Reading an antibody interface with an ACT domain-containing protein

The target is an ACT domain-containing protein from Caldivirga, possibly one domain of the full protein: MCRVVGEVGNVFGQVYRSMLASPSGLFVFLIALPNRSGTLARLTSRLAELNLNLITTYAYSVSEDLAMALLVYEAKDGLFEKAIEELRKGGAMVREAYEIKITRVLS

The starting binder is an antibody Fv, with heavy and light variable domains: VH: EVQLQQSGPELEKPGASVKISCMASGYDFDFYAMNWVKQSNGKSLEWIGNILPYDGYTRYNQKFKDKATLTVDKSSSTAYMQLKSLTSEDSAVYYCARNVQPVSWFDGMEYWGQGTSVTVSS VL: DIVMTQSPATLSVTPGDRVSLSCRASQSIDDELHWYQQKSHESPRLLIKYASESGIPSRFSGSGSGSDFTLSINSVEPEDVGVYYCQNSYDDEYTFGSGTKLEIK

Predicted starting complex, target first:
């Protein structure tokens, strides 16, 4: 179980609020990457070049050499497969990827 | 211990194809990118490309994109490089080399095979 | 492509000398620079990773960041004869320098 200093509930709250605020839905990526300074920043920069808006990220070390990251983006039509390809080009191993559609029934 | 064992020397005619193997042992083959490097006549090293065995994702030096094809066989922990349409300029020693760190992040090359000599007779 | 320029092309030294080998990148590559030694009839060997992370043996050290990098050999030994290459890993395509040949007088 991963423990973030005092703020686990805040991370979940941020994800929940992003679901409510994103009418197009979400892209969610679970990736493996080197546990080295600057690696995650380079990956998120590649997706920013696609004009994808990062909502939140949660990353943790698995070992001295390996890290995992959960990336949550506002969905943008037609960019899901392109985003996966850009993550792979940037050196990430994409473990899981989801395109989540959000349909509000009560507002 | 990590070992990369390459296939033996090749002597080929112009226009032929050759497939070089690199058998890996001593580590989790799927999670480290395998690189291929060309060295001709004591000249500088040229990176050909790499492949991550986990998902087969490949990157190529643009110079070699139409010359080399990288593949893996995960069940035998073996990486392959095929060179097609051979010319005398393809005569060189070819190395396989594994990244320092896991996954396909850009990296140095920590473990090297012994090299495979390819000679294309003119 | 990022061009890696090494100098000098050849360096002739006496055992015990302190020497420095230069590698310059055509653009900033942060610390994404690696040094290799290749002895005659051998595969390249990684000496220094990420510009300055210690290799073995300890007489080798790396320094620099951005575009200018140096490999230093504190006291050259006869077994250090060979060619030294730098390699960038900053971009999608790794590039090597042309090498510096180290010789014993």
């Amino acid at each position: 179980m991963c423990r973030v200093v005092g703020e686990v509930g805040n991370v979940f709250g941020q994800v929940y609020r992003s679901m409510l605020a994103s009418p197009s839905g979400l892209f969610v990526f679970l990736i493996a990457l080197p546990n080295r300074s600057g690696t995650l920043a380079r990956l998120t920069s590649r997706l920013a070049e696609l004009n994808l808006n990062l909502i939140t990220t949660y990353a943790y070390s698995v070992s001295e050499d390996l890290a995992m990251a959960l990336l949550v983006y506002e969905a943008k039509d037609g960019l899901f497969e392109k985003a996966i390809e850009e993550l792979r080009k940037g050196g990430a191993m994409v473990r899981e990827a989801y395109e989540i559609k959000i349909t509000r029934v009560l507002s | 211990e990590v070992q990369l064992q390459q296939s033996g020397p090749e002597l080929e005619k112009p226009g032929a194809s050759v497939k070089i193997s690199c058998m890996a042992s001593g580590y989790d083959f799927d999670f480290y990118a395998m690189n291929w490097v060309k060295q001709s006549n004591g000249k500088s090293l040229e990176w050909i490309g790499n492949i991550l065995p986990y998902d087969g994702y490949t990157r190529y030096n643009q110079k070699f994109k139409d010359k080399a094809t990288l593949t893996v066989d995960k069940s035998s922990s073996t990486a392959y490089m095929q060179l097609k349409s051979l010319t005398s300029e393809d005569s060189a020693v070819y190395y396989c080399a594994r990244n320092v760190q896991p996954v396909s992040w850009f990296d140095g090359m920590e473990y090297w095979g012994q090299g495979t000599s390819v000679t294309v007779s003119s | 492509d990022i061009v890696m320029t090494q100098s000098p092309a050849t360096l002739s030294v006496t055992p015990g000398d302190r020497v420095s080998l230069s590698c310059r990148a055509s653009q900033s590559i942060d610390d994404e620079l690696h040094w290799y030694q290749q002895k005659s009839h051998e595969s390249p060997r990684l000496l220094i990773k990420y510009a300055s992370e210690s290799g073995i043996p300890s007489r080798f050290s790396g320094s620099g960041s951005g575009s200018d990098f140096t490999l230093s050999i504190n006291s050259v030994e006869p077994e250090d004869v060979g060619v030294y290459y730098c390699q960038n890993s900053y971009d999608d395509e790794y590039t090597f320098g042309s090498g510096t040949k180290l010789e014993i007088k």

The site on the target spans strand residues A32 to P34, L66 and M93, helix residues T39, R42, E85 and R88 to G90, and loop residues R36, D65 and G91. At the start, the heavy CDR-H3 loop lies across target P34, G90 and G91, CDR-H1 and CDR-H2 meet target M93, CDR-H2 also reaches target E85 to K89, and the light chain faces target R36. Numbering is sequential along each chain and follows no antibody scheme. All structures and outcomes here are computed, and no affinity has been measured. Each mutant is made from, and compared with, the best design so far.

We begin with heavy F31W and heavy D55Y. F31, in CDR-H1, rests against target M93, while D55, in CDR-H2, forms a salt bridge with target R88. The mutant is expected to be a weaker binder and is set aside. It cannot be placed reliably on the target, so there are no new contacts to read. Losing the negative charge opposite the arginine is a plausible cause, but the bulkier tryptophan may also contribute.

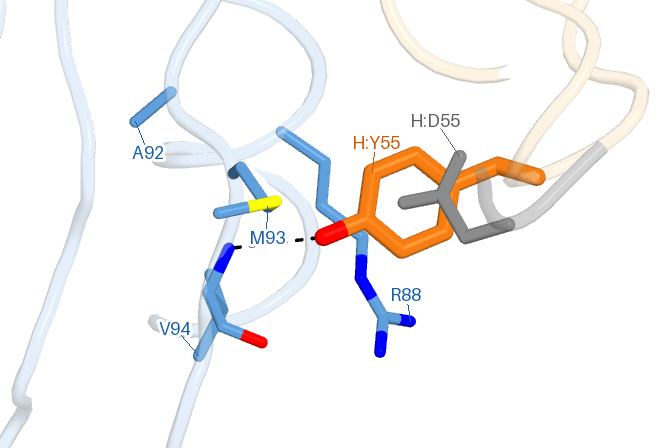
Heavy D55Y with target R88, A92, M93 and V94, showing the old side chain in gray, the new one in orange and target residues in blue. Dashes in these pictures mark polar contacts in a single prediction; only those that persist from model to model count as bonds in the text.

Heavy Q101L changes a CDR-H3 glutamine that lies against target R36. This mutation is predicted to be advantageous, and the mutant becomes the best design so far. The leucine keeps the contact with R36 and adds target P34 and D65. The glutamine showed no hydrogen bond to the target, so a nonpolar side chain probably gives up little while fitting better against the proline ring and the carbon portions of the charged residues.

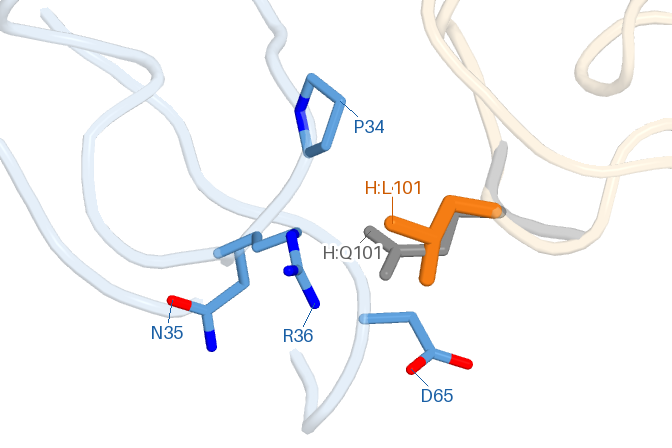
Heavy Q101L with target P34, N35, R36 and D65.

Heavy L52Y puts a tyrosine in CDR-H2, where the leucine has no consistent contact with the target. The change is predicted to be damaging, so L52 stays. No dependable model of the complex emerges, and the contacts offer no explanation. The larger ring may be hard to accommodate among its present neighbours.

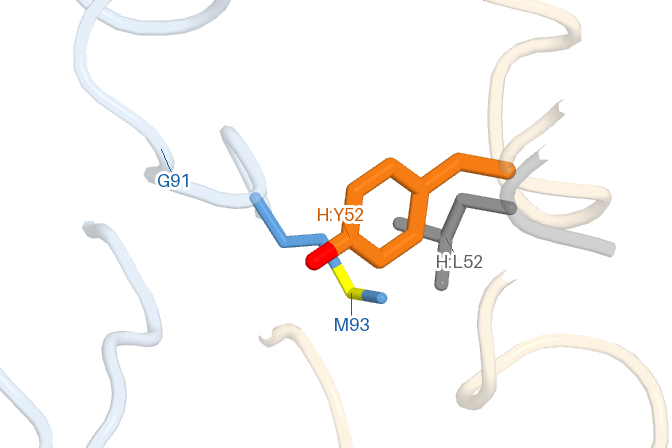
Heavy L52Y with target G91 and M93.

The next mutant combines heavy Y57L with light D31S and light Y50W. Heavy Y57 hydrogen bonds to target E85 and leans on target R88. Light D31 makes a salt bridge with target R36, and light Y50 lies against the same arginine. A weaker binder is expected, and none of these mutations is kept. The binding position becomes uncertain. Leucine cannot supply the hydrogen bond and serine lacks the charge, so either loss could matter, as could the larger ring at light 50.

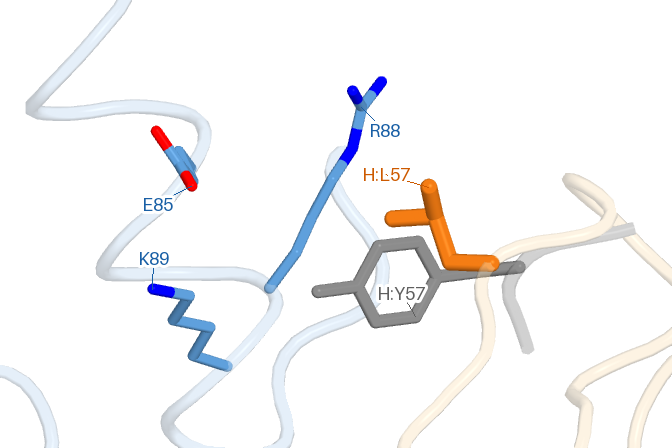
Heavy Y57L with target E85, R88 and K89.

Heavy D55G, made alone, removes the side chain that pairs with target R88. It is predicted to be severely damaging and is dropped. The model no longer settles on a convincing arrangement. Both replacements of D55 remove its charge, which suggests that the salt bridge helps anchor the antibody, although glycine may also loosen the loop.

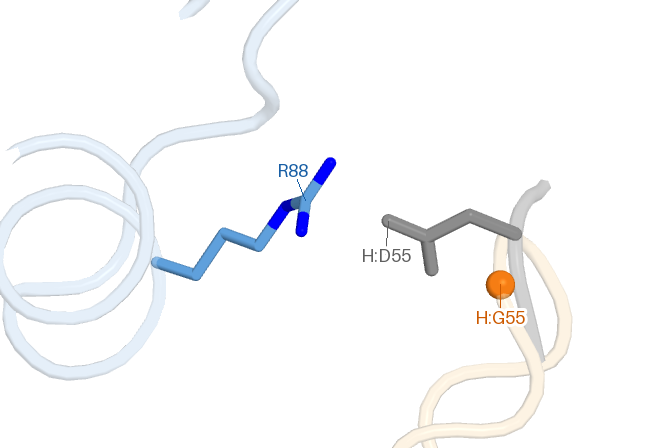
Heavy D55G with target R88.

Heavy V103G, S104Y and F106G remodel CDR-H3 together. In the best design so far, V103 contacts target L33, P34 and M93, S104 contacts target P34, and F106 contacts target R42 and G90. This mutant is expected to be a weaker binder and goes no further. Its placement is too doubtful to yield contacts. The glycines remove nonpolar surface and add flexibility, while the tyrosine demands room, and we cannot separate these effects.

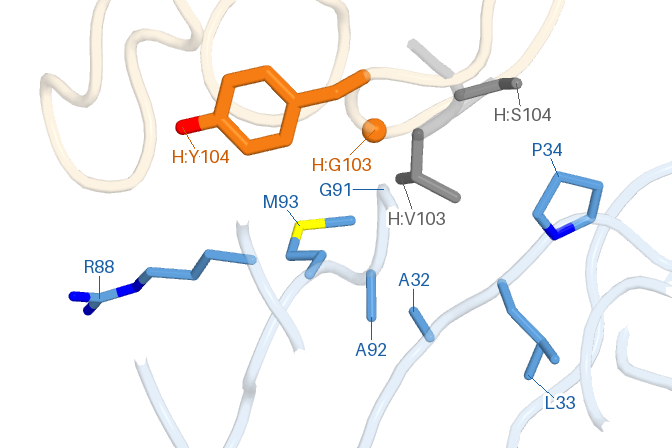
Heavy V103G and S104Y with target A32, L33, P34, R88, G91, A92 and M93.

Now heavy W105I is paired with light Y90W. At this stage heavy W105 hydrogen bonds to the backbone of target R88 and sits against target G91, while light Y90, in CDR-L3, has no lasting target contact. The pair is predicted to be advantageous, and both mutations pass into the best design so far. I105 retains the G91 contact without the hydrogen bond, light W90 just grazes target R42, and the unchanged heavy L52 now reaches target M93. A small resettling of the interface may explain the gain, but neither mutation can be credited alone.

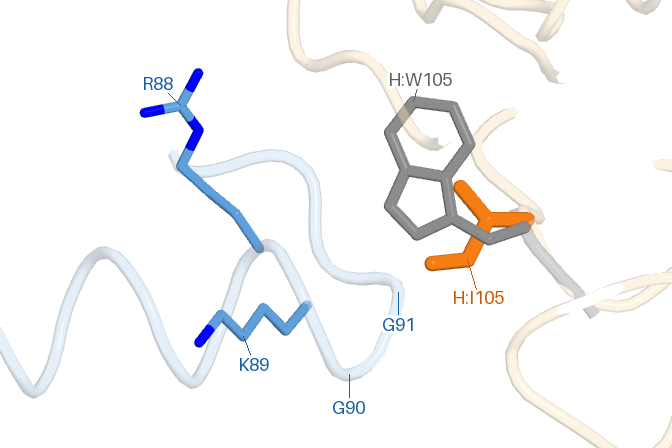
Heavy W105I with target R88, K89, G90 and G91.

Heavy Y54A and heavy P102K alter separate loops. Y54, in CDR-H2, lies on target M93, and P102, in CDR-H3, lies on target D65 and L66. The result is expected to be a much weaker binder, so both original residues remain. No trustworthy complex is obtained. Alanine removes a ring from beside the methionine, and lysine removes a proline that may shape the loop. A lysine near target D65 looks attractive on charge alone, but any such benefit does not rescue the pair.

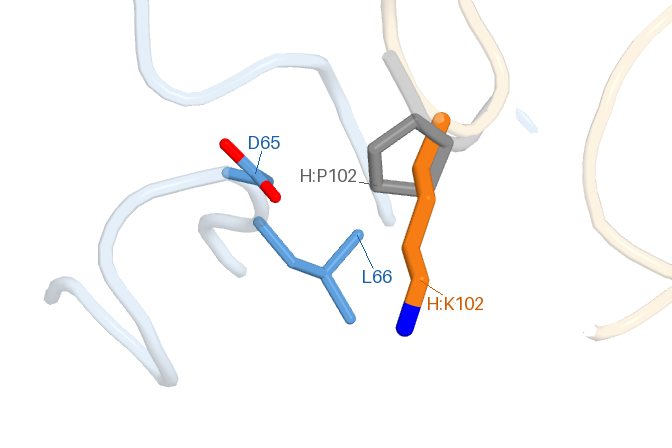
Heavy P102K with target D65 and L66.

Heavy S104P replaces the CDR-H3 serine that contacts target P34. The prediction is that this is highly damaging, and it is not adopted. The proline only brushes target P34 and G91. Because proline restricts the backbone and has no amide hydrogen, it may impose a shape that fits poorly with the surrounding binder residues in this design.

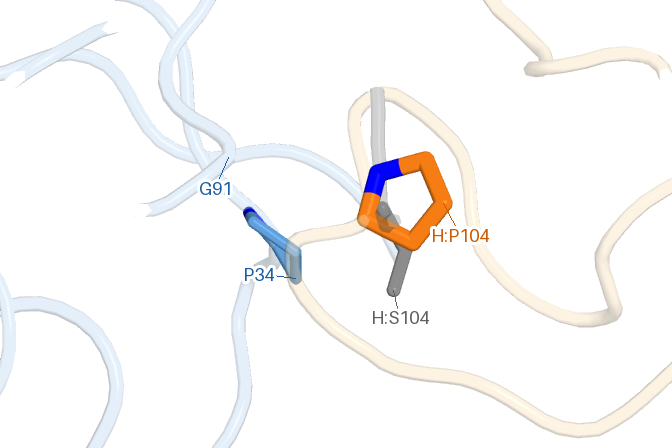
Heavy S104P with target P34 and G91.

Heavy L52Y is tried again, now in a design where the leucine contacts target M93. Here it is predicted to be severely damaging, and the leucine is again retained. The antibody has no well-defined position on the target. One reading is that the tyrosine disturbs the existing M93 contact and, with CDR-H3 as it stands, finds no good alternative.

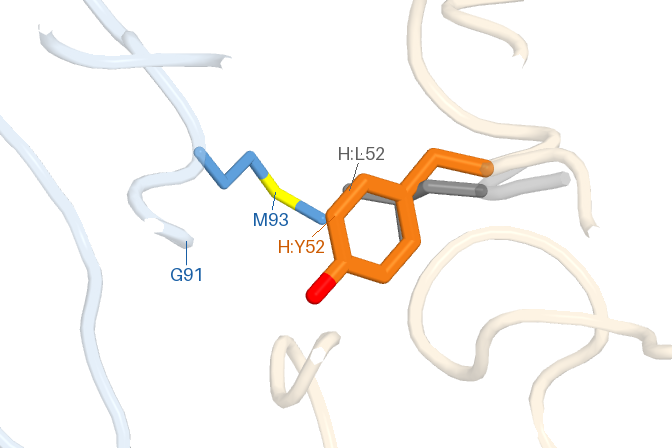
Heavy L52Y with target G91 and M93.

Heavy L52T puts a smaller, more polar residue in place of that same leucine beside target M93. We get a mutant that is expected to be a weaker binder, leaving the best design so far unchanged. The threonine makes no stable contact with the target and is probably too short to reach the methionine.

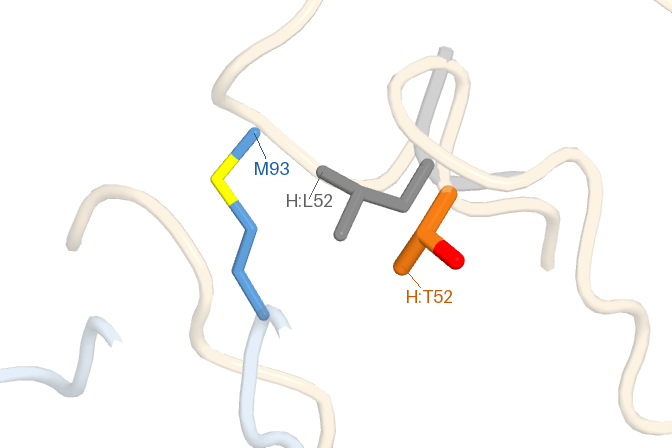
Heavy L52T with target M93.

Another mutant carries heavy G56D, heavy V103T and light E32D. Heavy G56 has no regular target contact, heavy V103 fits against target A32, L33, P34, L66 and M93, and light E32 forms salt bridges with target R36 and R42. Together the mutations are predicted to be highly damaging, and they are discarded. Heavy D56 gains no steady contact, T103 keeps only A32 and M93, and light D32 loses the salt bridges and scarcely reaches R42. Changes that look conservative may therefore be costly: threonine brings a hydroxyl into a nonpolar patch, and aspartate is a methylene shorter than glutamate. Their separate shares are unknown.

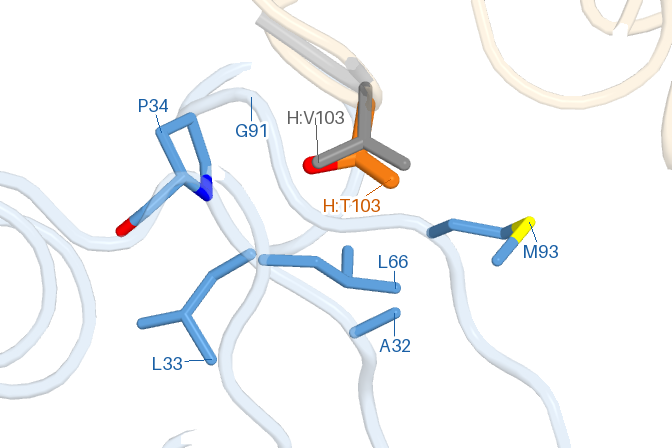
Heavy V103T with target A32, L33, P34, L66, G91 and M93.

Heavy L52Y, S104P and I105W are then made together, the tryptophan restoring the starting residue. Beforehand, L52 contacts target M93, S104 contacts target P34, and I105 contacts target G91. This mutant is expected to be a much stronger binder and becomes the best design so far, with all three mutations.

Y52 rests on target M93, and P104 lies along target G91, A92 and M93. W105 spreads over target P34, T39, R42, L43, G90 and G91, and its backbone hydrogen bonds to that of G91. Heavy R59 gains a hydrogen bond to the backbone of target R88, while heavy P102 loses target D65 and heavy V103 loses target M93. Since L52Y and S104P were each predicted to be damaging alone, their effects evidently depend on context. Perhaps the proline sets a loop shape that pays off when tryptophan fills the space beside the target glycines, and that also leaves room for the tyrosine. No mutant isolates the contribution of I105W.

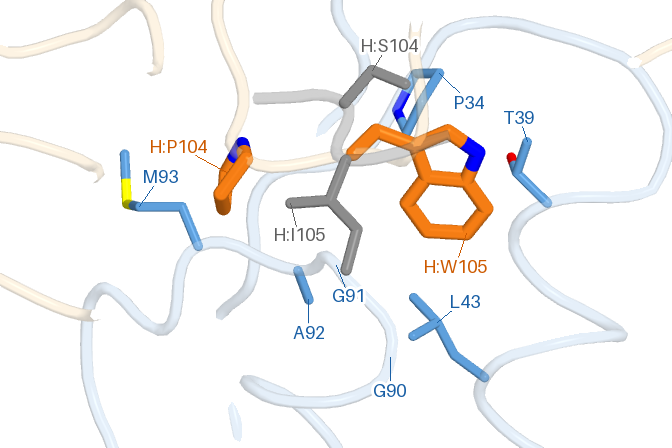
Heavy I105W and S104P with target P34, T39, L43, G90, G91, A92 and M93.

Heavy Y54S and heavy F106W change a ring that contacts target M93 and one that contacts target G90, respectively. A much weaker binder is expected, and neither mutation is carried forward. S54 hardly reaches M93, and heavy F31 loses its contact there too. W106 covers target P34, T39, R42, L43, G90 and G91, and light W90 now rests on target R42. This is the surface that heavy W105 covers in the best design so far, so the tryptophans may compete for it. The thinner packing around M93 is another plausible cause, and the broad contacts of W106 do not make up the loss.

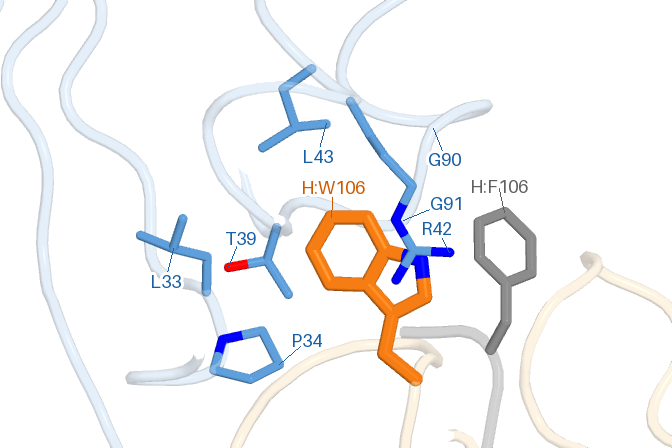
Heavy F106W with target L33, P34, T39, R42, L43, G90 and G91.

Heavy Y57S replaces the tyrosine that hydrogen bonds to target E85 and lies along target R88 and K89. This is predicted to be severely damaging, so Y57 stays. The complex cannot be modelled with confidence. Serine has a hydroxyl but probably lacks the reach to E85, and it offers no ring for the long basic side chains to lie against. The earlier mutant containing Y57L is consistent with a need for both ring and hydroxyl.

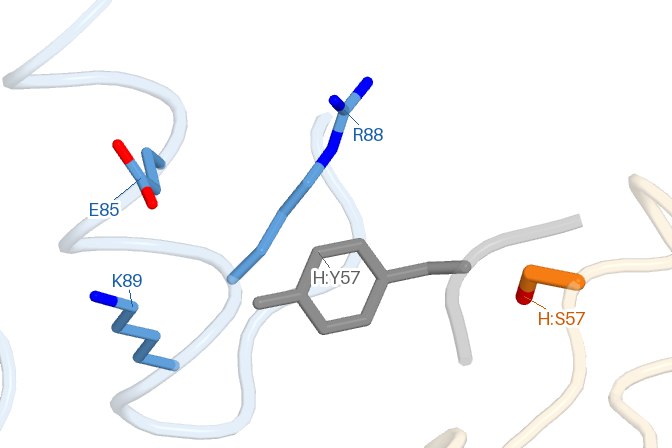
Heavy Y57S with target E85, R88 and K89.

The best design overall differs from the start by heavy L52Y, Q101L and S104P and light Y90W. It is expected to be a much stronger binder than the starting antibody, although confidence in its modelled interface is only moderate.

Its sequence is: VH: EVQLQQSGPELEKPGASVKISCMASGYDFDFYAMNWVKQSNGKSLEWIGNIYPYDGYTRYNQKFKDKATLTVDKSSSTAYMQLKSLTSEDSAVYYCARNVLPVPWFDGMEYWGQGTSVTVSS VL: DIVMTQSPATLSVTPGDRVSLSCRASQSIDDELHWYQQKSHESPRLLIKYASESGIPSRFSGSGSGSDFTLSINSVEPEDVGVYYCQNSWDDEYTFGSGTKLEIK

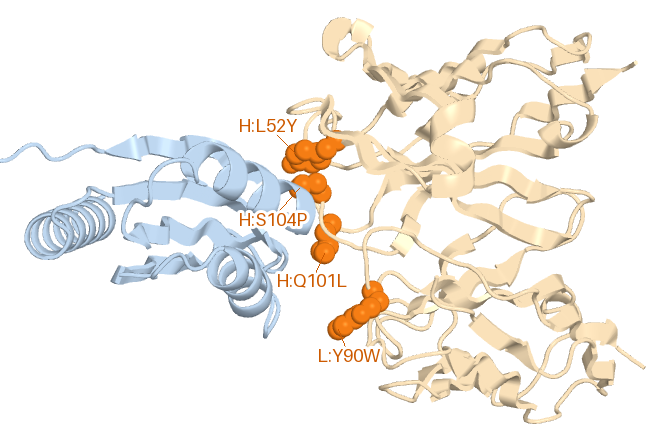
The whole final complex, with the target in pale blue, the binder in pale orange and side chains that differ from the start as orange spheres.

For this target, the predictions favor a largely nonpolar CDR-H3 over the patch around target P34, G90 and G91. That means leucine at heavy 101, with proline at 102, valine at 103 and phenylalanine at 106 retained, and proline at 104 as part of a set with tryptophan at 105 and tyrosine at 52. Aromatic rings at heavy 31, 52 and 54 gather around target M93. At the polar rim, the clearest preferences are aspartate at heavy 55 for target R88 and tyrosine at heavy 57 for target E85, R88 and K89. Evidence from combined mutations also supports keeping light D31 and Y50 at target R36, and the longer acid, light E32, at target R42.

The predictions argue against removing these acidic partners, trimming the rings at heavy 54 and 57, or putting glycine or polar residues in place of the nonpolar ones in CDR-H3. They also argue against adding heavy Y52 or P104 in isolation, since each is favored only within the combination.